Designing a minibinder against a Gag protein from Ceratopteris richardii

A phenylalanine on one of the target's helices is the landmark of this site, with a tyrosine, a tryptophan and several aliphatic side chains nearby and charged residues toward the edges. The target is a Gag protein from the fern Ceratopteris richardii, possibly a single domain of it, and the binder is a 75-residue miniprotein that presents two helices. None of these binders has been made or tested, so every structure and outcome is computed.

Target sequence: MANTDGMSQIMSDKMEKTNPHAWRLRMTNFLMGKGYWKYIEGENENAPQLPERNQTTNELRAYEEWNQGAQKVMYWLFVSIQDSMIRHIQDAETPKEAWNSMKLQLKNELHTLEKKGMSTSD

Starting binder: SEAEEEEEELEKRRDKLLDEAVKFQRIYRKRAIKDDEEGGDDDDEDELVKAFRKLWREVKKVVKKIRKARKKKKQ

Here is the predicted structure of the unmutated complex.
């Protein structure tokens, strides 16, 4: 009847304030399964150099190939996060920058929730 | 001031674009789930990525203008 897939599972979890580990683990596994984790941690973390003038054909091709893959990663990150997180990735130039910004924001929000949700067992 | 008014107008534009981004998220999430169930075509996903590129480029343009307006305000 219903099919389960990697993106459906990730969208179900979203970057929830109360369970950021589930989203992070499933998105990591998703990107590894697609062969795109290298844009977060690996050889594609940074865009290839592309001079503003006198660009060679090889430099343009390398940048365009990198950018095509990076845009797919940005797309997958974008569709998997809560709307409240979009403003935290709007400045990112690379998928690694977006990933790190989301991790930092989730860490800050989890810390805030833990202080507010702390039990008064005392 | 004029710099504060420019920044406020740009922030309203950004917020409007982010609202469109949220609507876009909902549409593409439904398509992504459907594609996975039916063995989606790579060409269909590339079209979705292209649409995302257009939207996200506009967001980044406005964010860049906001940064510039904030620098003018401090001068």
């Amino acid at each position: 009847m219903a099919n389960t897939d990697g993106m459906s599972q990730i969208m179900s979890d979203k970057m929830e304030k109360t369970n950021p580990h589930a989203w992070r683990l499933r998105m990591t596994n998703f990107l590894m399964g697609k062969g795109y984790w290298k844009y977060i941690e690996g050889e594609n973390e940074n865009a290839p150099q592309l001079p503003e003038r006198n660009q060679t054909t090889n430099e343009l091709r390398a940048y365009e190939e990198w950018n095509q893959g990076a845009q797919k990663v940005m797309y997958w990150l974008f569709v998997s996060i809560q709307d409240s997180m979009i403003r935290h990735i709007q400045d990112a130039e690379t998928p690694k920058e977006a990933w790190n910004s989301m991790k930092l924001q989730l860490k800050n929000e989890l810390h805030t929730l833990e202080k507010k949700g702390m039990s008064t067992s005392d | 001031s004029e710099a504060e008014e420019e920044e406020e107008e740009l922030e309203k534009r950004r917020d409007k674009l982010l609202d469109e981004a949220v609507k876009f998220q909902r549409i593409y999430r439904k398509r992504a789930i459907k594609d996975d169930e039916e063995g989606g075509d790579d060409d269909d996903e590339d079209e979705l990525v292209k649409a995302f590129r257009k939207l996200w480029r506009e967001v980044k343009k406005v964010v860049k203008k906001i940064r510039k307006a904030r620098k003018k305000k401090k001068q």

The landmark is target F78, surrounded in the starting model by binder A21 and Q25 from helix 1 and F52 and W56 from helix 2. Each round makes substitutions in the template, the best design so far, and is compared with it.

Round 1. K60->R/K64->R changes two lysines on binder helix 2. K60 forms a salt bridge with target E93, while K64 has no lasting partner. The pair comes out ahead in the prediction and becomes the template. Both arginines now pair with E93. Their long reach and broad guanidinium groups probably suit this loop carboxylate, although the gain cannot be assigned to either substitution alone.

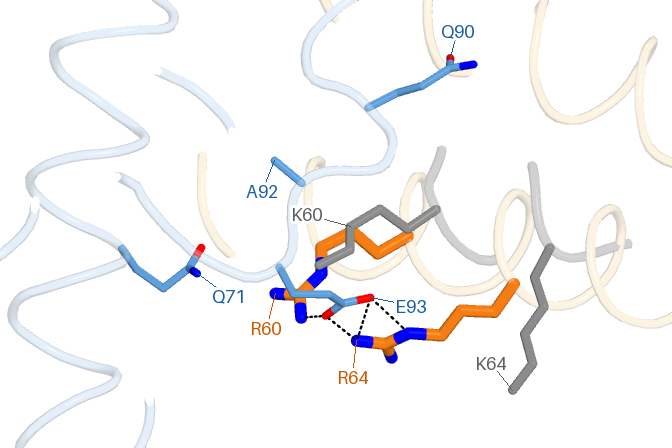
K60->R/K64->R near target Q90, A92 and E93, with old side chains in gray, new ones in orange and target residues in blue. The close-ups each come from a single predicted structure, whose polar contacts are dashed; the text goes by what most predictions agree on, which may be fewer bonds.

Round 2. R29->Q alters a helix 1 arginine that lies against target M11 and hydrogen-bonds to the backbone of target I81. The prediction puts this variant behind, and the template stands. Glutamine keeps the M11 contact but makes no backbone hydrogen bond here, which may account for the drop.

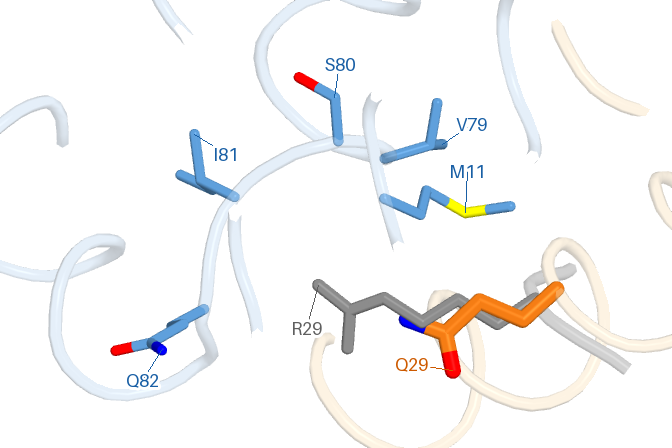
R29->Q beside target M11, V79 and I81.

Round 3. R29->L puts a hydrocarbon side chain in place of the same arginine, with its contacts to target M11 and I81. It comes out behind in the prediction and is set aside. Leucine reaches M11 but cannot donate a side-chain hydrogen bond, and binder Y28 loses its hold on target Y75 and V79. Nonpolar contact alone seems insufficient at position 29.

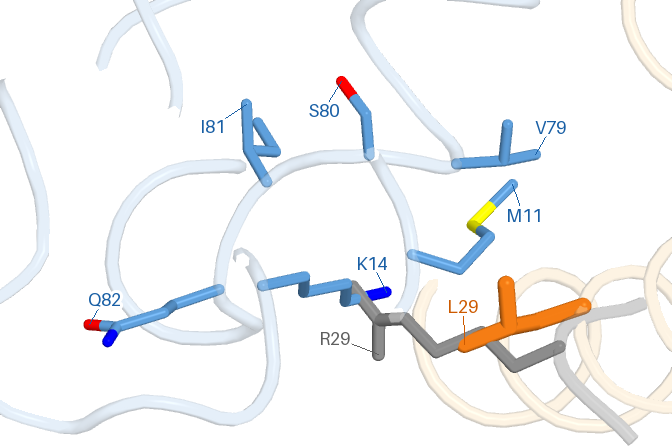
R29->L with target M11, K14 and I81.

Round 4. R67->M replaces a helix 2 arginine that forms a salt bridge with target D91. The two designs are about level in the prediction, so the template keeps arginine. Methionine only grazes D91. The lost bridge apparently adds little, as is common for ion pairs that compete with water at an interface's rim.

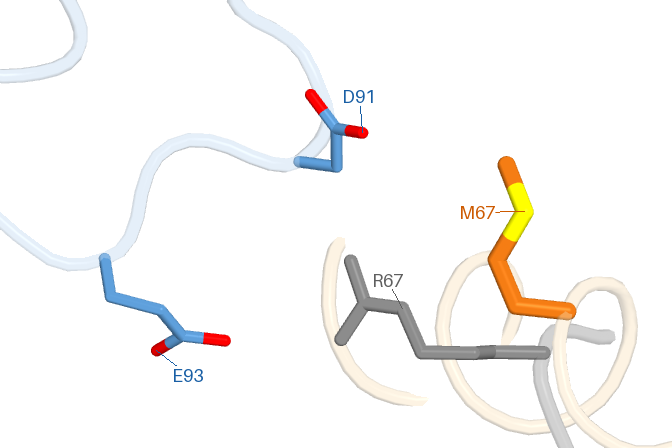
R67->M near target D91 and E93.

Round 5. Y28->L exchanges a helix 1 tyrosine that rests against target Y75 and V79. Leucine comes out ahead in the prediction and is carried forward. It meets target F78 as well as V79, and neighboring binder R29 gains contact with V79. A compact, branched side chain may fit this hydrophobic patch better than a long, rigid ring.

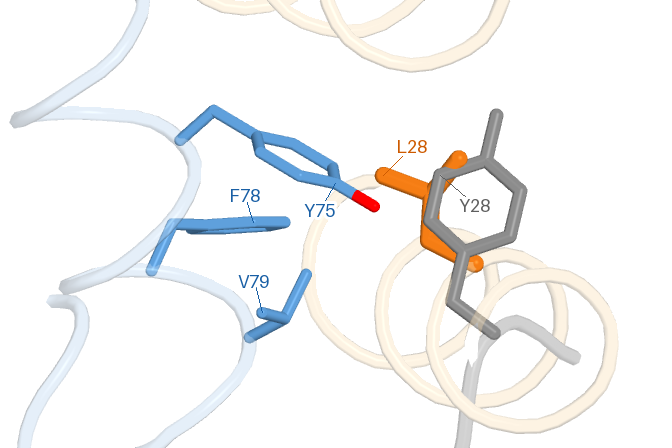
Y28->L among target Y75, F78 and V79.

Round 6. V22->L enlarges a helix 1 residue that sits against target D83. In the prediction it falls behind, so valine stays. Leucine adds a contact with target I86, but binder Q25 loses that same partner and binder L18 parts from target R87. The extra bulk probably displaces neighbors that were already well placed.

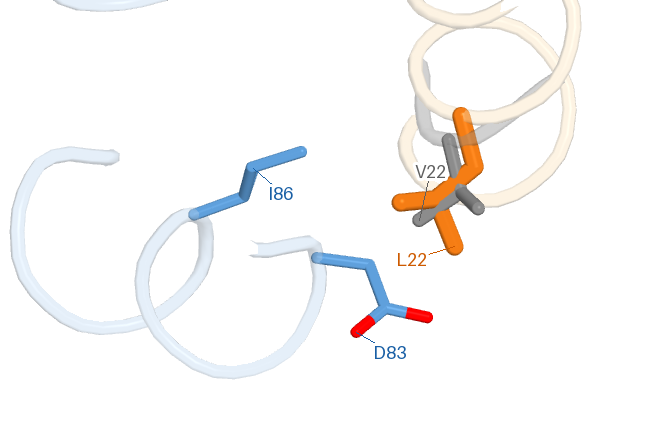
V22->L next to target D83 and I86.

Round 7. F52->Q swaps a ring for an amide on helix 2, where the phenylalanine nestles among target M74, Y75 and F78. The variant comes out far behind in the prediction and is discarded. Glutamine still touches Y75 and F78 and hydrogen-bonds to the M74 backbone, but binder A21 loses its contact with F78, and binder Q25 its hydrogen bond there. The ring likely fills the hydrophobic core and helps seat both helices, which a new polar bond cannot make up for.

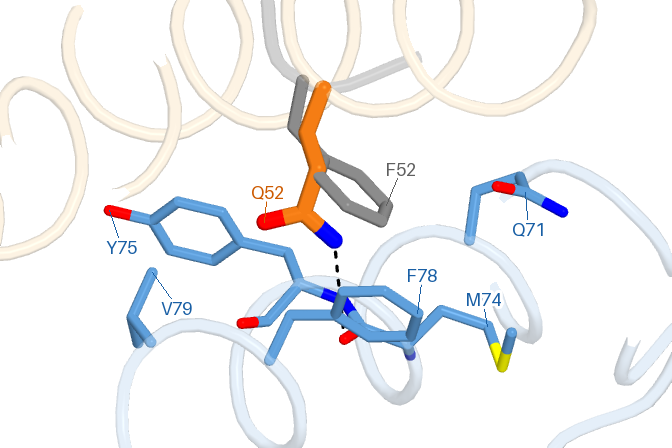
F52->Q among target M74, Y75 and F78.

Round 8. D36->E lengthens a helix 1 acid that only brushes target N3 and S8. This time the prediction puts the variant ahead, and it becomes the template. Glutamate hydrogen-bonds to both the side chain and the backbone of S8. The charge is unchanged, so the likely benefit is the extra methylene, which brings the carboxylate within reach.

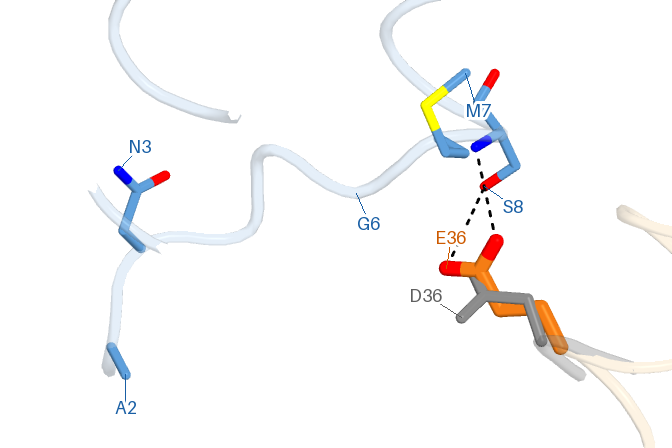
D36->E near target N3, M7 and S8.

Round 9. R29->Q is tried on the current template, where the arginine touches target M11 and V79 and hydrogen-bonds to the backbones of V79 and I81. It comes out about even in the prediction, and arginine is retained. Glutamine keeps both nonpolar contacts and, unlike in round 2, bonds to the V79 backbone. This suggests that the position needs a donor to this stretch of backbone, and that glutamine can serve when its surroundings allow.

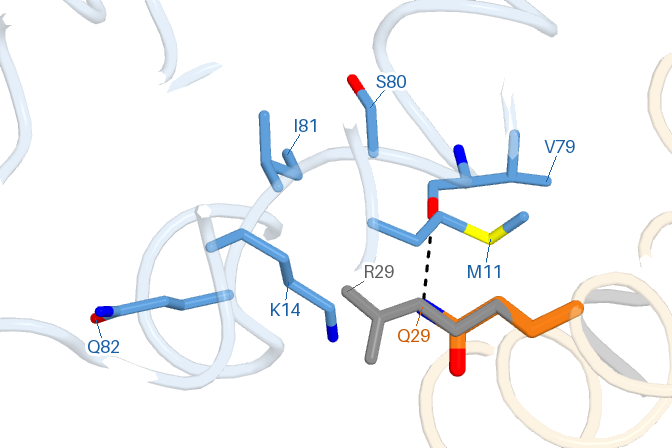
R29->Q with target M11, V79 and I81.

Round 10. R29->E reverses the charge of the arginine that meets target M11, V79 and I81. The prediction leaves it far behind, and it is not kept. Glutamate forms a salt bridge with target K14 but gives up the original contacts, while binder L28 comes away from target F78 and V79. A carboxylate cannot donate to backbone carbonyls, and its pull toward K14 may unseat this part of the helix.

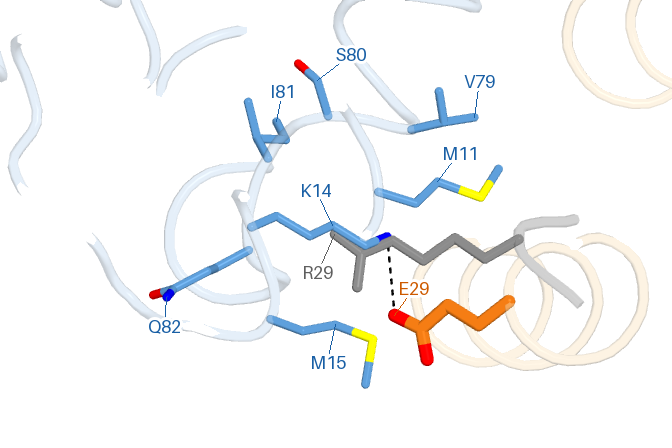
R29->E near target M11, K14, V79 and I81.

Round 11. E45->D/R67->L changes two distant positions on helix 2. E45 leans on target W76 and hydrogen-bonds to it, and R67 pairs with target D91. Together they come out behind in the prediction, leaving the template unchanged. Aspartate hardly reaches target K72 or W76, and leucine finds no stable partner. Since losing the D91 bridge was tolerated in round 4, the shortened acid is the likelier cause, though it is not tested alone.

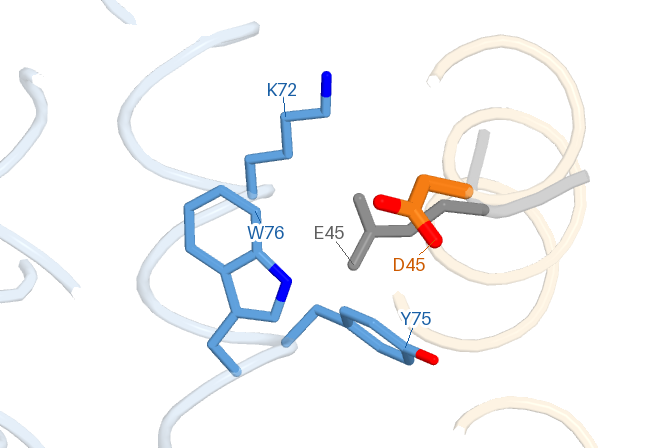
E45->D beside target K72, Y75 and W76.

Round 12. R29->F/R64->Y replaces two arginines with aromatic residues. R29 contacts target M11, V79 and I81, and R64 pairs with target E93. This design lands far behind in the prediction and is dropped. Phenylalanine lies against target M11 and K14 without backbone hydrogen bonds, and tyrosine makes no persistent contact. Polar links vanish on both helices, and either loss could contribute.

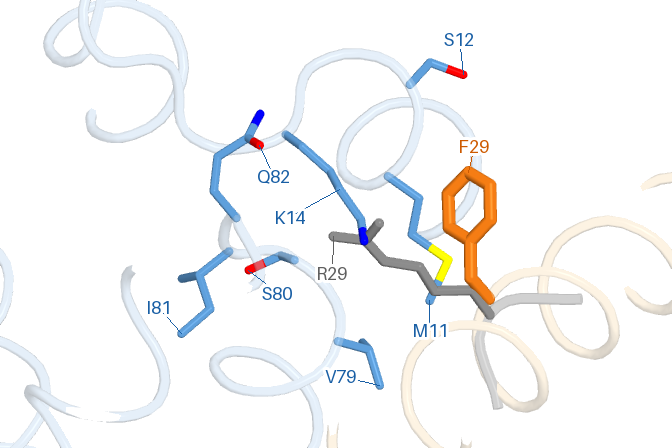
R29->F with target M11, K14, V79 and I81.

Round 13. E36->Q/D46->F removes two binder acids, E36 being hydrogen-bonded to target S8 and D46 paired with target K72. The combination comes out far behind in the prediction, so both acids remain. Glutamine merely skims target T4, M7 and S8, and phenylalanine has no regular contact with the target. A weaker hydrogen-bond acceptor at 36 and a lost ion pair at 46 are both plausible causes, and this round cannot separate them.

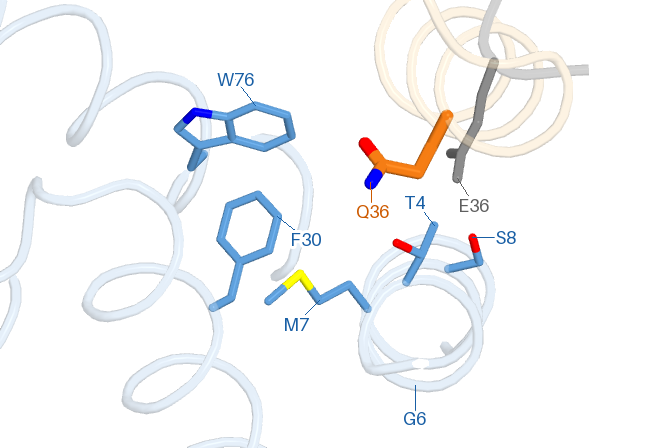
E36->Q near target T4, M7 and S8.

Round 14. E47->K/K50->R alters two helix 2 residues that have no sustained contact with the target. The prediction shows little difference, and the template is kept. Neither new side chain engages the target, which probably explains why even a charge reversal is tolerated.

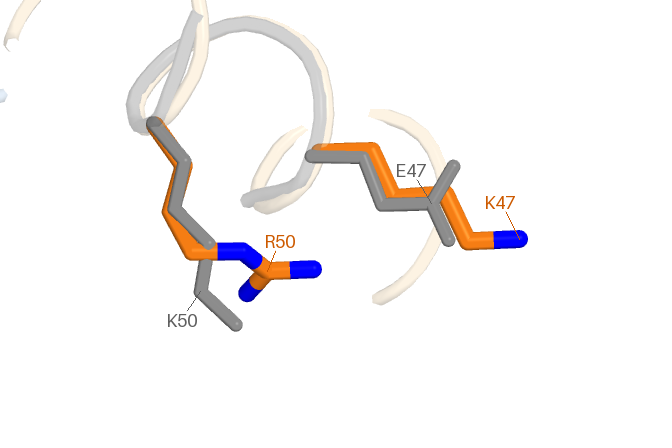
E47->K/K50->R, with no target residue close enough to be drawn.

Round 15. R26->K/R29->Q changes two arginines on helix 1. R26 scarcely meets target D83, while R29 contacts target M11, V79 and I81. Variant and template come out roughly level in the prediction, and neither substitution is adopted. Lysine forms a salt bridge with D83, and glutamine behaves as in round 9. Since R29->Q alone was also level there, the new bridge seems to add little.

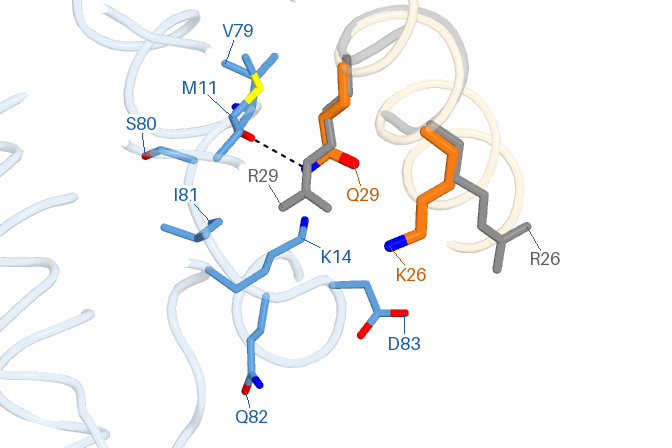
R26->K/R29->Q near target M11, V79, I81 and D83.

Round 16. A32->V/R53->N changes one residue on each binder helix. A32 has only fleeting contact with target M11 and Y75, and R53 lies along target Q71. The outcome is a near tie in the prediction, so the template stays. Valine reaches target M7 and M11, and asparagine keeps the Q71 contact while bonding to its backbone. Binder R29 loses its nonpolar contact with target V79, so gains and losses may cancel.

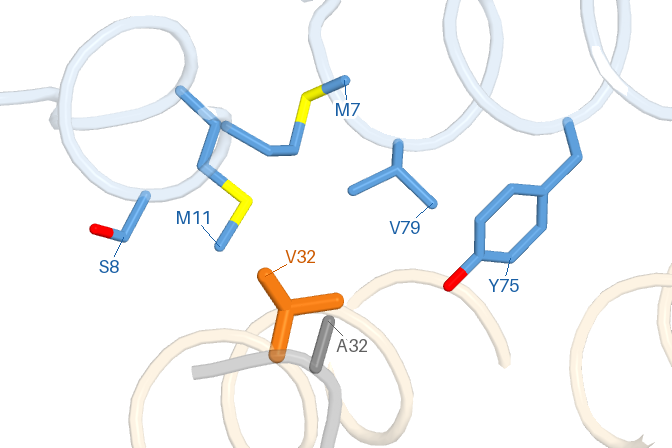
A32->V among target M7, M11 and Y75.

The best design overall is the template from round 8, carrying Y28->L/D36->E/K60->R/K64->R. It comes out far ahead of the starting binder in the prediction, and its interface is modelled with confidence.

Final binder: SEAEEEEEELEKRRDKLLDEAVKFQRILRKRAIKDEEEGGDDDDEDELVKAFRKLWREVRKVVRKIRKARKKKKQ

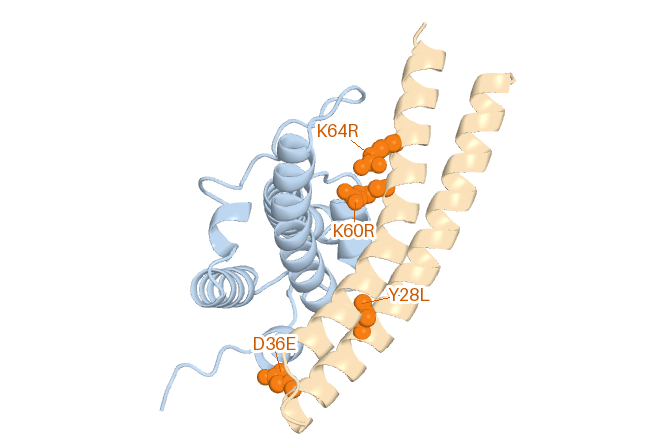
The whole final complex, with the target in pale blue, the binder in pale orange and the side chains that differ from the start as orange spheres.

The predictions favor a binder that covers target M74, Y75, F78 and V79 with well-fitted hydrophobic side chains: phenylalanine over glutamine at binder position 52, and leucine over tyrosine at 28. Binder W56 and Q25 also meet F78 and I86 on the target, but neither is varied, so their importance is inferred from structure alone. Beside this core, valine suits binder position 22 better than the larger leucine.

Around the core, the predictions favor polar side chains with enough reach. Binder position 29 wants a donor to the target backbone at V79 or I81, with arginine the most dependable and glutamine adequate in the later template. Glutamate at 36 reaches target S8, and arginines at 60 and 64 together engage target E93. Binder E45 and D46, facing target W76 and K72, look worth keeping, though the evidence comes from paired substitutions. The changes to avoid are an acidic or purely nonpolar residue at 29, a polar replacement for the ring at 52, and added bulk at 22. Salt bridges to target D83 and D91 appear to offer little predicted affinity.